# Minibinder design review: a CheX-like domain

The binder covers a surface made of a short helix, the loop that follows it, a second loop bearing methionine, proline and arginine, and a little of the neighbouring strands. The target is a chemotaxis phosphatase CheX-like domain-containing protein from a Deltaproteobacteria bacterium.

Target sequence: MSLRNSWGRNFQGMRDLIRQIFPEIMEKMFFMVPEELEGGTLMPRGDFVAEITLQGEREITVRILVPESLASAMAKNLLPDEEPSGERLKDILKELANMLGGNLIVSLGSGWKLGLPRVYEGVEAFGLIGGIEPALEYDIDGEPLAIYLEE

The starting design is an 85-residue minibinder that meets this surface with its first two helices.

Starting sequence: NEYLEFIQRNLDQIVEVLDEGNYPFLIGALEYLYFILQKEKEVLLSKIKDEEKREKIKKAFDEKGEEIKELRKEVERRFEEAENN

Structure prediction before any mutation:
């Protein structure tokens, strides 16, 4: 049954929007170029889950699984002088979720509202994505990143 | 193997918080860990041609998979018990 539930609810349009938006965010904000992977190609290993909810004609939750090493690289690209703290990493991942969600609701149009971003780590993060296949997978400077969609 | 160590650290963390009673999240975490363990097994076995090395890796990953399943059974047992109280 259903490691494919994130795909079974007309998420093709959302996937296409994320394909257009997410690389722009990574390139413009973090100076990184994501390369999309075929589904199931790499292990979606990570340490944090950044989450944001889109509320409109239905409710869609976007979750981003990010390794700590990638989060650290993102933080260093913004503030290269200091080793980023765990709180700084979470703040950056909240901003990533907020930028992605914000751009998605602009594309979805009127009647959509953006929830507040949240970041989870460890077992709590894994519990949110367990049993769900990623909607999109990326390689970013040799690090995996996965995006999940759930209704 | 770094990957098996990652899995083990997270299993140890699940055991540490088992009594806190957040069983649905723990079940989800165990599903995630099992999924990524199986994907890494597939990747590693696809790259290795030496039959002896393939069998050793398969055995180590299968043993870790059984550990995940056993812990999941314990979490599910506790979840059922909590629902019946």
């Amino acid at each position: 049954m259903s490691l494919r539930n994130s795909w079974g609810r007309n998420f093709q349009g959302m996937r296409d929007l994320i394909r257009q938006i997410f690389p722009e965010i990574m390139e413009k904000m973090f100076f990184m170029v994501p390369e999309e992977l075929e589904g199931g190609t790499l292990m979606p290993r990570g340490d944090f889950v950044a989450e944001i909810t889109l509320q409109g004609e239905r409710e869609i939750t976007v979750r981003i699984l990010v390794p700590e090493s990638l989060a650290s690289a993102m933080a260093k690209n913004l503030l290269p002088d200091e080793e980023p703290s765990g709180e700084r990493l979470k703040d950056i991942l909240k901003e990533l979720a907020n930028m992605l969600g914000g751009n998605l609701i602009v594309s979805l149009g009127s009647g959509w509202k953006l929830g507040l971003p949240r970041v989870y780590e460890g077992v709590e993060a894994f519990g949110l994505i367990g049993g769900i296949e990623p909607a999109l997978e990326y390689d970013i400077d040799g690090e995996p990143l996965a995006i999940y969609l759930e209704e | 193997n770094e990957y098996l160590e990652f899995i083990q650290r997270n299993l140890d963390q699940i055991v540490e918080v088992l009594d806190e009673g957040n069983y649905p999240f723990l079940i989800g975490a165990l599903e995630y860990l099992y999924f990524i363990l199986q994907k890494e097994k597939e990747v590693l076995l696809s790259k290795i041609k030496d039959e002896e090395k393939r069998e050793k890796i398969k055995k180590a990953f299968d043993e870790k998979g059984e550990e995940i399943k056993e812990l999941r059974k314990e979490v599910e047992r506790r979840f059922e018990e909590a629902e019946n109280n």

All structures and changes in binding described here are computed, not measured. Each step mutates the parent sequence, meaning the best binder so far, and is judged against it.

## 1. Positions 13 and 29

Q to Y at position 13 comes with A to L at position 29. Binder Q13, in helix 1, rests on target V123, and A29, in helix 2, on target F126. Against the parent sequence, the pair likely loses heavily on binding. The variant cannot be placed reliably on the target. Leucine may crowd F126, though either mutation could be responsible.

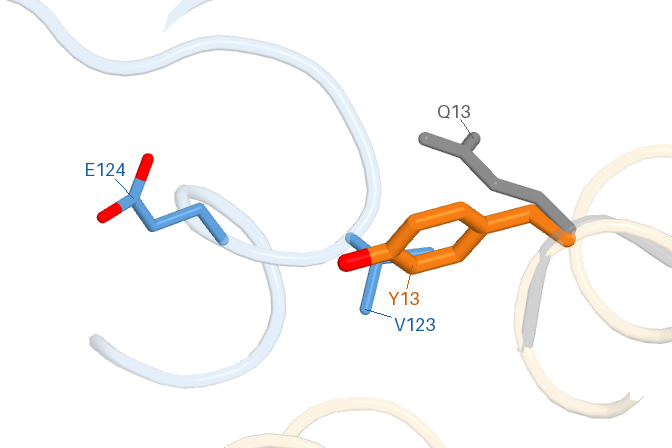
Q to Y at position 13, overlaid on the parent's pose, with the old side chain gray, the new orange, and target V123 and E124 blue. These views use one predicted model apiece and draw its polar contacts as dashes; the text counts only contacts that most of the models share.

## 2. Positions 29 and 36

A to H at position 29 joins I to V at position 36. The alanine meets target F126, while the isoleucine, further along helix 2, grazes target M43 and P44. The prediction is a much worse binder, with no dependable pose. An imidazole ring may not fit where a methyl group does.

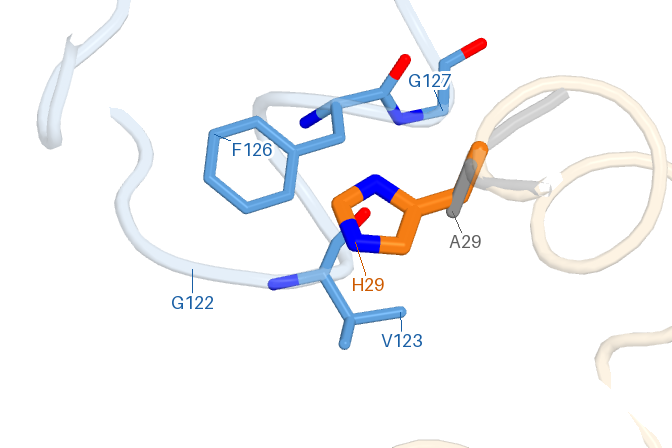
A to H at position 29, overlaid on the parent's pose near target V123, F126 and G127.

## 3. Positions 3 and 32

The mutations are Y to H at position 3 and Y to R at position 32. Binder Y3 lies against target R45. Binder Y32 contacts target L65, F126 and I129 and hydrogen-bonds to the P44 backbone. Binding is expected to be greatly diminished, and the pose is uncertain. A charge in this hydrophobic patch is a plausible cause, although the mutations are not separated.

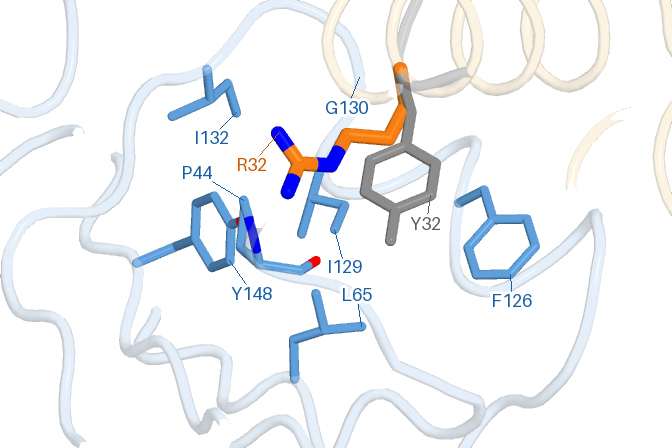
Y to R at position 32, overlaid on the parent's pose among target P44, L65, F126 and I129.

## 4. Positions 6 and 36

F to Y at position 6 accompanies I to A at position 36. Binder F6, in helix 1, sits against target R45 and F126, and I36 brushes target M43 and P44. The pair likely wins on binding, and both mutations enter the parent sequence.

Y6 trades its packing for a hydrogen bond to the backbone of target G46, while A36 only skims target M43. The added hydroxyl may anchor helix 1 to the loop, but the smaller residue at 36 could also contribute.

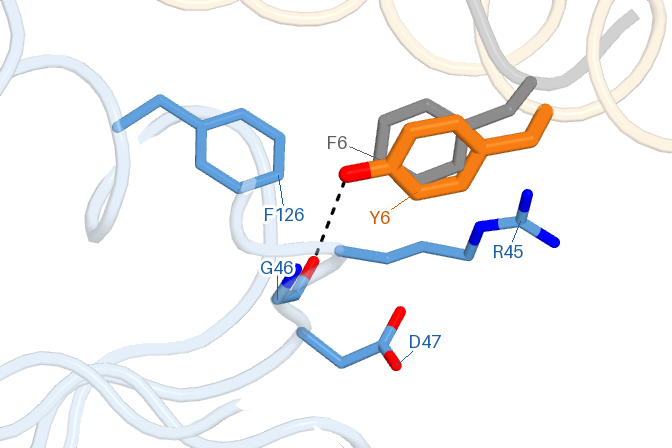
F to Y at position 6, with target R45, G46, D47 and F126.

## 5. Positions 29 and 31

A to V at position 29 is paired with E to T at position 31. In helix 2, A29 faces target F126 and E31 just reaches target G130 and G131. The result is a far worse predicted binder, without a trustworthy pose. Valine and threonine are both beta-branched and favor helices less than the residues they replace, so crowding and helix strain are both possible.

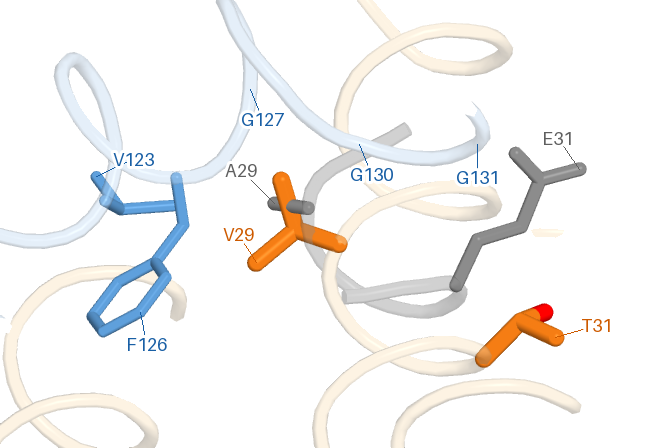
A to V at position 29 and E to T at position 31, with target F126, G130 and G131.

## 6. Positions 29 and 31

A to V at position 29, opposite target F126, now comes with E to L at position 31, at the fringe of target G130 and G131. The model expects sharply diminished binding and finds no clear placement. Leucine suits helices, so suspicion shifts toward the valine shared with step 5.

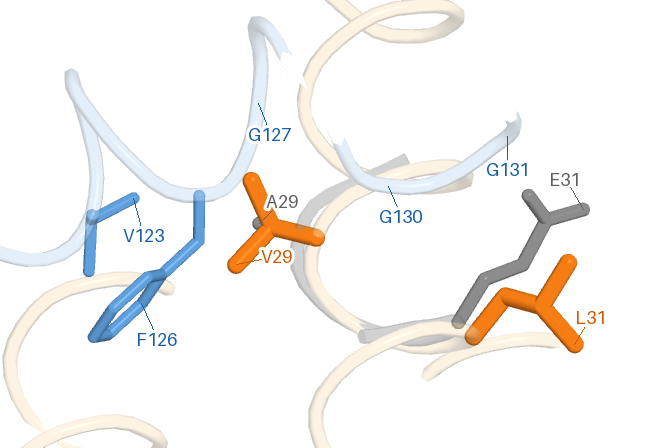
A to V at position 29 and E to L at position 31, overlaid on the parent's pose near target F126, G130 and G131.

## 7. Positions 14 and 26

This step makes I to Q at position 14 and L to E at position 26. From helix 1, I14 presses on target V123, which L26 touches lightly from helix 2. The pair likely loses by a wide margin, and its pose is unresolved. Polar side chains presumably make poor partners for the valine and may also loosen the packing between the binder's helices.

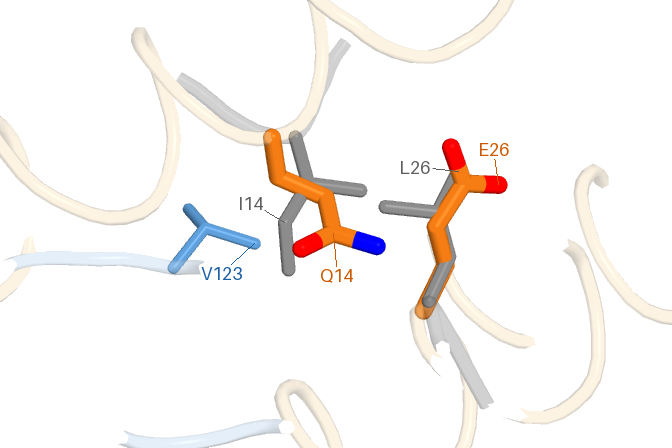
I to Q at position 14 and L to E at position 26, with target V123.

## 8. Position 36

A to W at position 36 replaces a residue in marginal contact with target M43. The computed outcome is a much worse binder, with no settled placement. The indole is probably too large for the space beside this target loop.

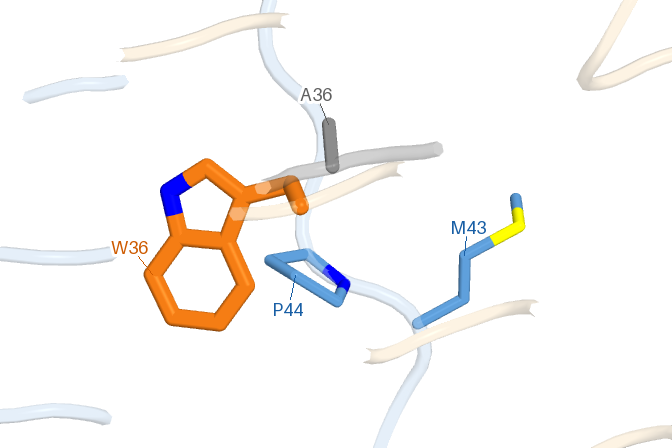
A to W at position 36, with target M43 and P44.

## 9. Positions 31 and 39

E to K at position 31 comes with K to H at position 39. Both old residues make only glancing contact, E31 with target G130 and G131, and K39 with target G40 and T41. Binding is expected to be diminished. H39 now rests on target P44, and K31 grazes target G131. The charge reversal may outweigh the added packing, but the contacts do not explain the loss.

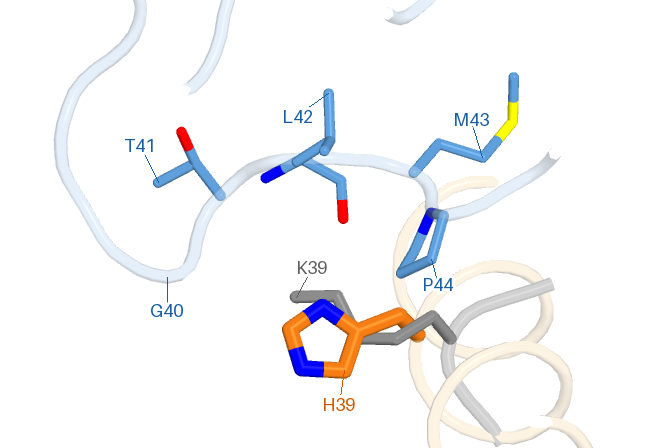
K to H at position 39, with the target loop from G40 to P44.

## 10. Position 26

L to R at position 26 changes a residue that brushes target V123. Against the parent sequence, it likely loses on binding. Arginine keeps that faint contact, and binder K39 gains a hydrogen bond to the backbone of target G40. As in step 7, a charge in nonpolar surroundings may be the cost.

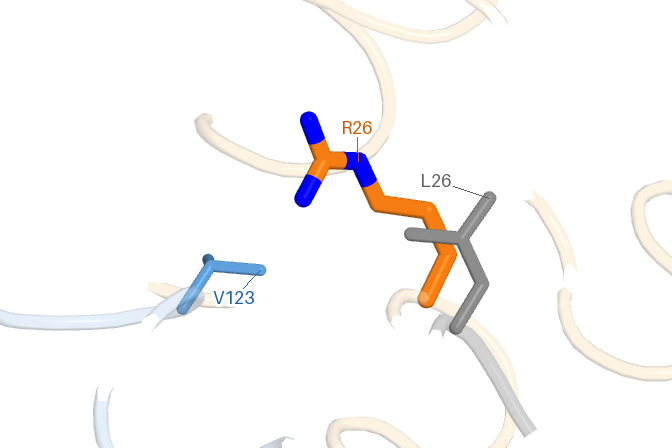
L to R at position 26, with target V123.

## 11. Position 14

I to L at position 14 reshapes a side chain lying on target V123. The prediction is essentially no change in binding, and the parent sequence keeps isoleucine. Leucine makes the same contact, suggesting that aliphatic character matters more here than the branching pattern.

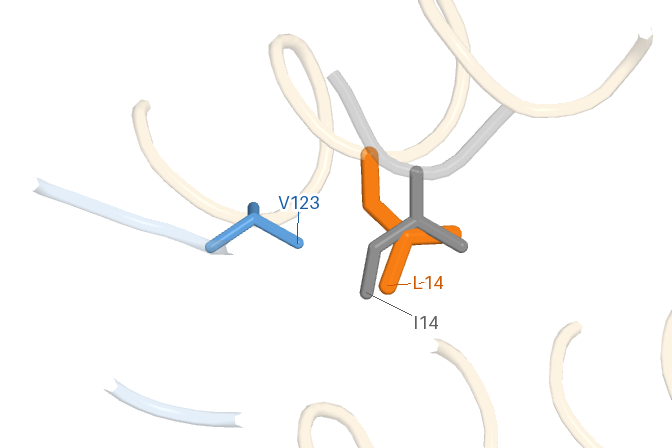
I to L at position 14, with target V123.

## 12. Positions 29 and 31

A to L at position 29 joins E to Q at position 31. The alanine abuts target F126, and the glutamate skims target G130 and G131. The model expects greatly diminished binding and offers no reliable pose. Every enlargement of A29 has fared this way whatever its companion mutation, which points to a tight fit against F126.

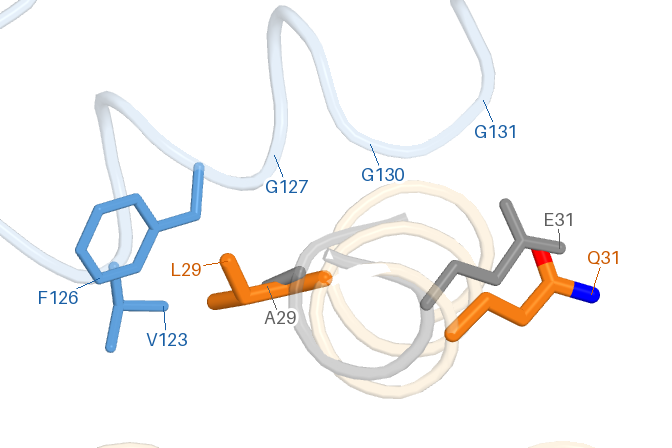
A to L at position 29 and E to Q at position 31, overlaid on the parent's pose near target F126, G130 and G131.

## 13. Positions 10 and 43

The mutations are N to V at position 10 and V to G at position 43. Binder N10, in helix 1, lies against target F126, and V43, in helix 2, just reaches target L42. The pair likely loses on binding, and its placement is doubtful. Valine may fit poorly beside F126, or glycine may destabilize helix 2.

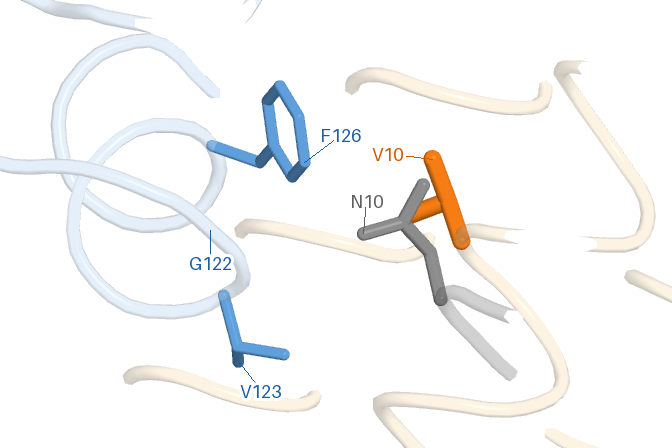
N to V at position 10, with target G122, V123 and F126.

## 14. Position 3

Y to W at position 3 enlarges a ring that, in the current parent sequence, only grazes target R45. This gives a worse predicted binder. Tryptophan actually sits more fully against R45, so the contacts do not account for the result.

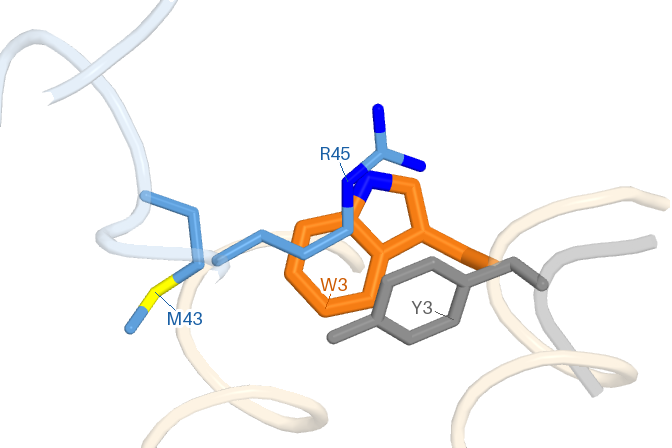
Y to W at position 3, with target M43 and R45.

## 15. Positions 10 and 43

N to E at position 10 accompanies V to L at position 43. The asparagine contacts target F126, and the valine brushes target L42. Expected binding is diminished, with no firm pose. A carboxylate may be unwelcome beside the phenyl ring, though position 43 could equally be responsible.

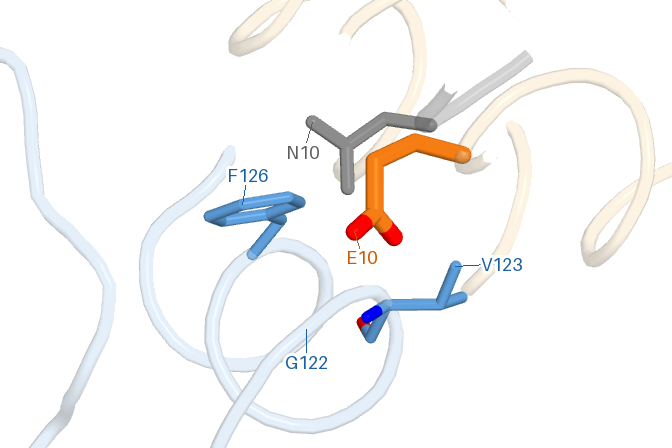
N to E at position 10, with target G122, V123 and F126.

## 16. Position 25

F to L at position 25 alters a helix 2 residue lying across target E124, G127 and L128. It likely wins on binding by a large margin and is carried forward.

L25 keeps the contacts with E124 and G127 but gives up L128. Further along the helix, binder K39 now meets target P44, and binder E40 meets target M43. These distant gains suggest that the smaller side chain lets the whole helix seat better.

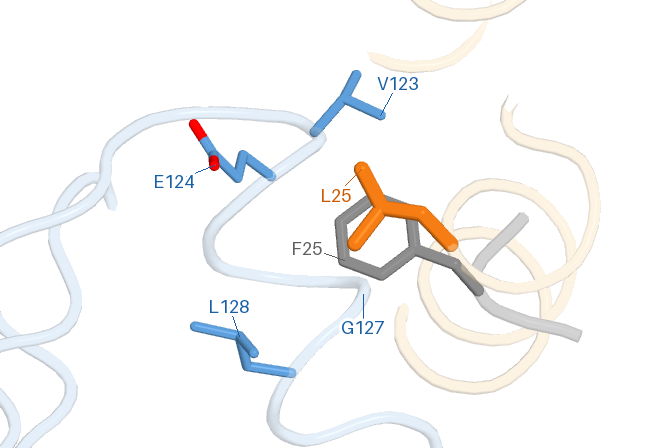
F to L at position 25, with target V123, E124, G127 and L128.

## 17. Positions 2 and 25

E to A at position 2 comes with L to F at position 25. Binder E2 skims target R45, and L25 rests on target E124 and G127. The prediction is a much worse binder.

A2 has no lasting contact. F25 regains target L128, but binder Y3 loses its packing against target M43, as does binder K39 against target P44. This largely mirrors step 16, making phenylalanine the probable cause.

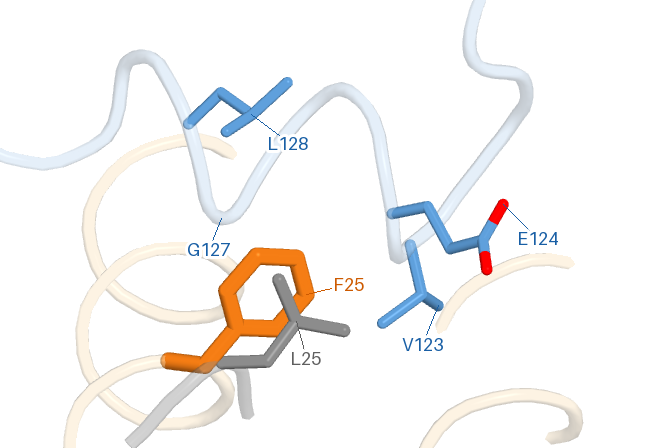
L to F at position 25, with target V123, E124, G127 and L128.

## 18. Positions 25 and 33

L to R at position 25 joins L to V at position 33. The first leucine covers target E124 and G127, and the second lies against target F126. Binding is expected to be greatly diminished.

R25 stays against E124 and forms a salt bridge with it but leaves G127, while V33 makes no consistent contact. The ion pair apparently cannot repay the lost packing, although each mutation's share is unknown.

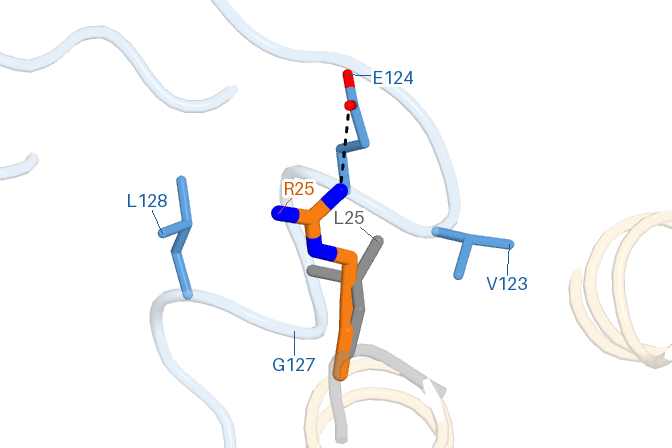
L to R at position 25, with target V123, E124, G127 and L128.

## 19. Positions 10 and 39

N to G at position 10 is paired with K to S at position 39. Binder N10 sits on target F126, and K39 on target P44. The pair likely wins on binding, and both mutations are kept.

G10 only grazes F126, binder Y6 now packs against that ring, and S39 contacts target M43. Trimming side chains may let both helices approach more closely, but neither mutation can be credited alone.

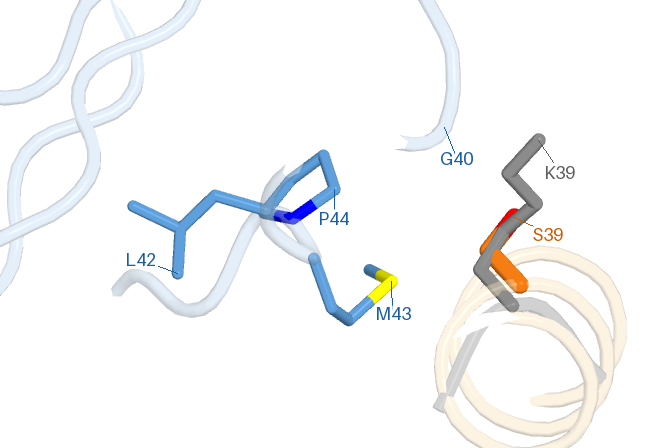
K to S at position 39, with target G40, L42, M43 and P44.

## The resulting design

The step 19 variant is the best overall, with far better predicted binding than the start and a confidently modelled interface. It carries F to Y at position 6, N to G at position 10, F to L at position 25, I to A at position 36 and K to S at position 39.

Final sequence: NEYLEYIQRGLDQIVEVLDEGNYPLLIGALEYLYFALQSEKEVLLSKIKDEEKREKIKKAFDEKGEEIKELRKEVERRFEEAENN

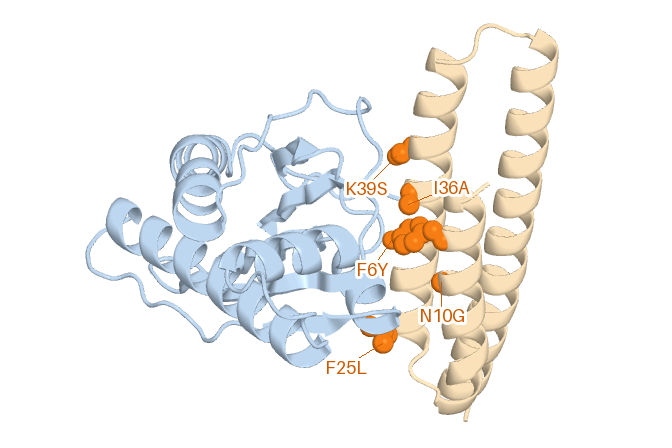
The final complex, with the target pale blue, the binder pale orange and side chains that differ from the start as orange spheres.

## What this target wants

The predictions favor a close, mostly nonpolar fit around target F126, supplied by binder Y6, A29, Y32 and L33. Position 29 appears to need a very small side chain, 32 an aromatic ring that also reaches target L65 and I129, and 33 the length of leucine, though all three are tested only in paired mutations. The clearest preference is leucine over phenylalanine at 25, against target E124 and G127. At 14, either isoleucine or leucine suits target V123.

Along the target loop from M43 to G46, the favored design uses tyrosines at 3 and 6 for backbone hydrogen bonds, with binder S39 and E40 against M43. Binder E31 and F35 extend the interface to target G130 and P134. Small residues at 10, 36 and 39 accompany predicted gains.

The predictions argue against bulk at 29, tryptophan at 3 or 36, charge at 26 and probably arginine at 25 or 32. An added local contact is a poor guide on this surface, where the favored side chains seem to be those that let both helices lie close.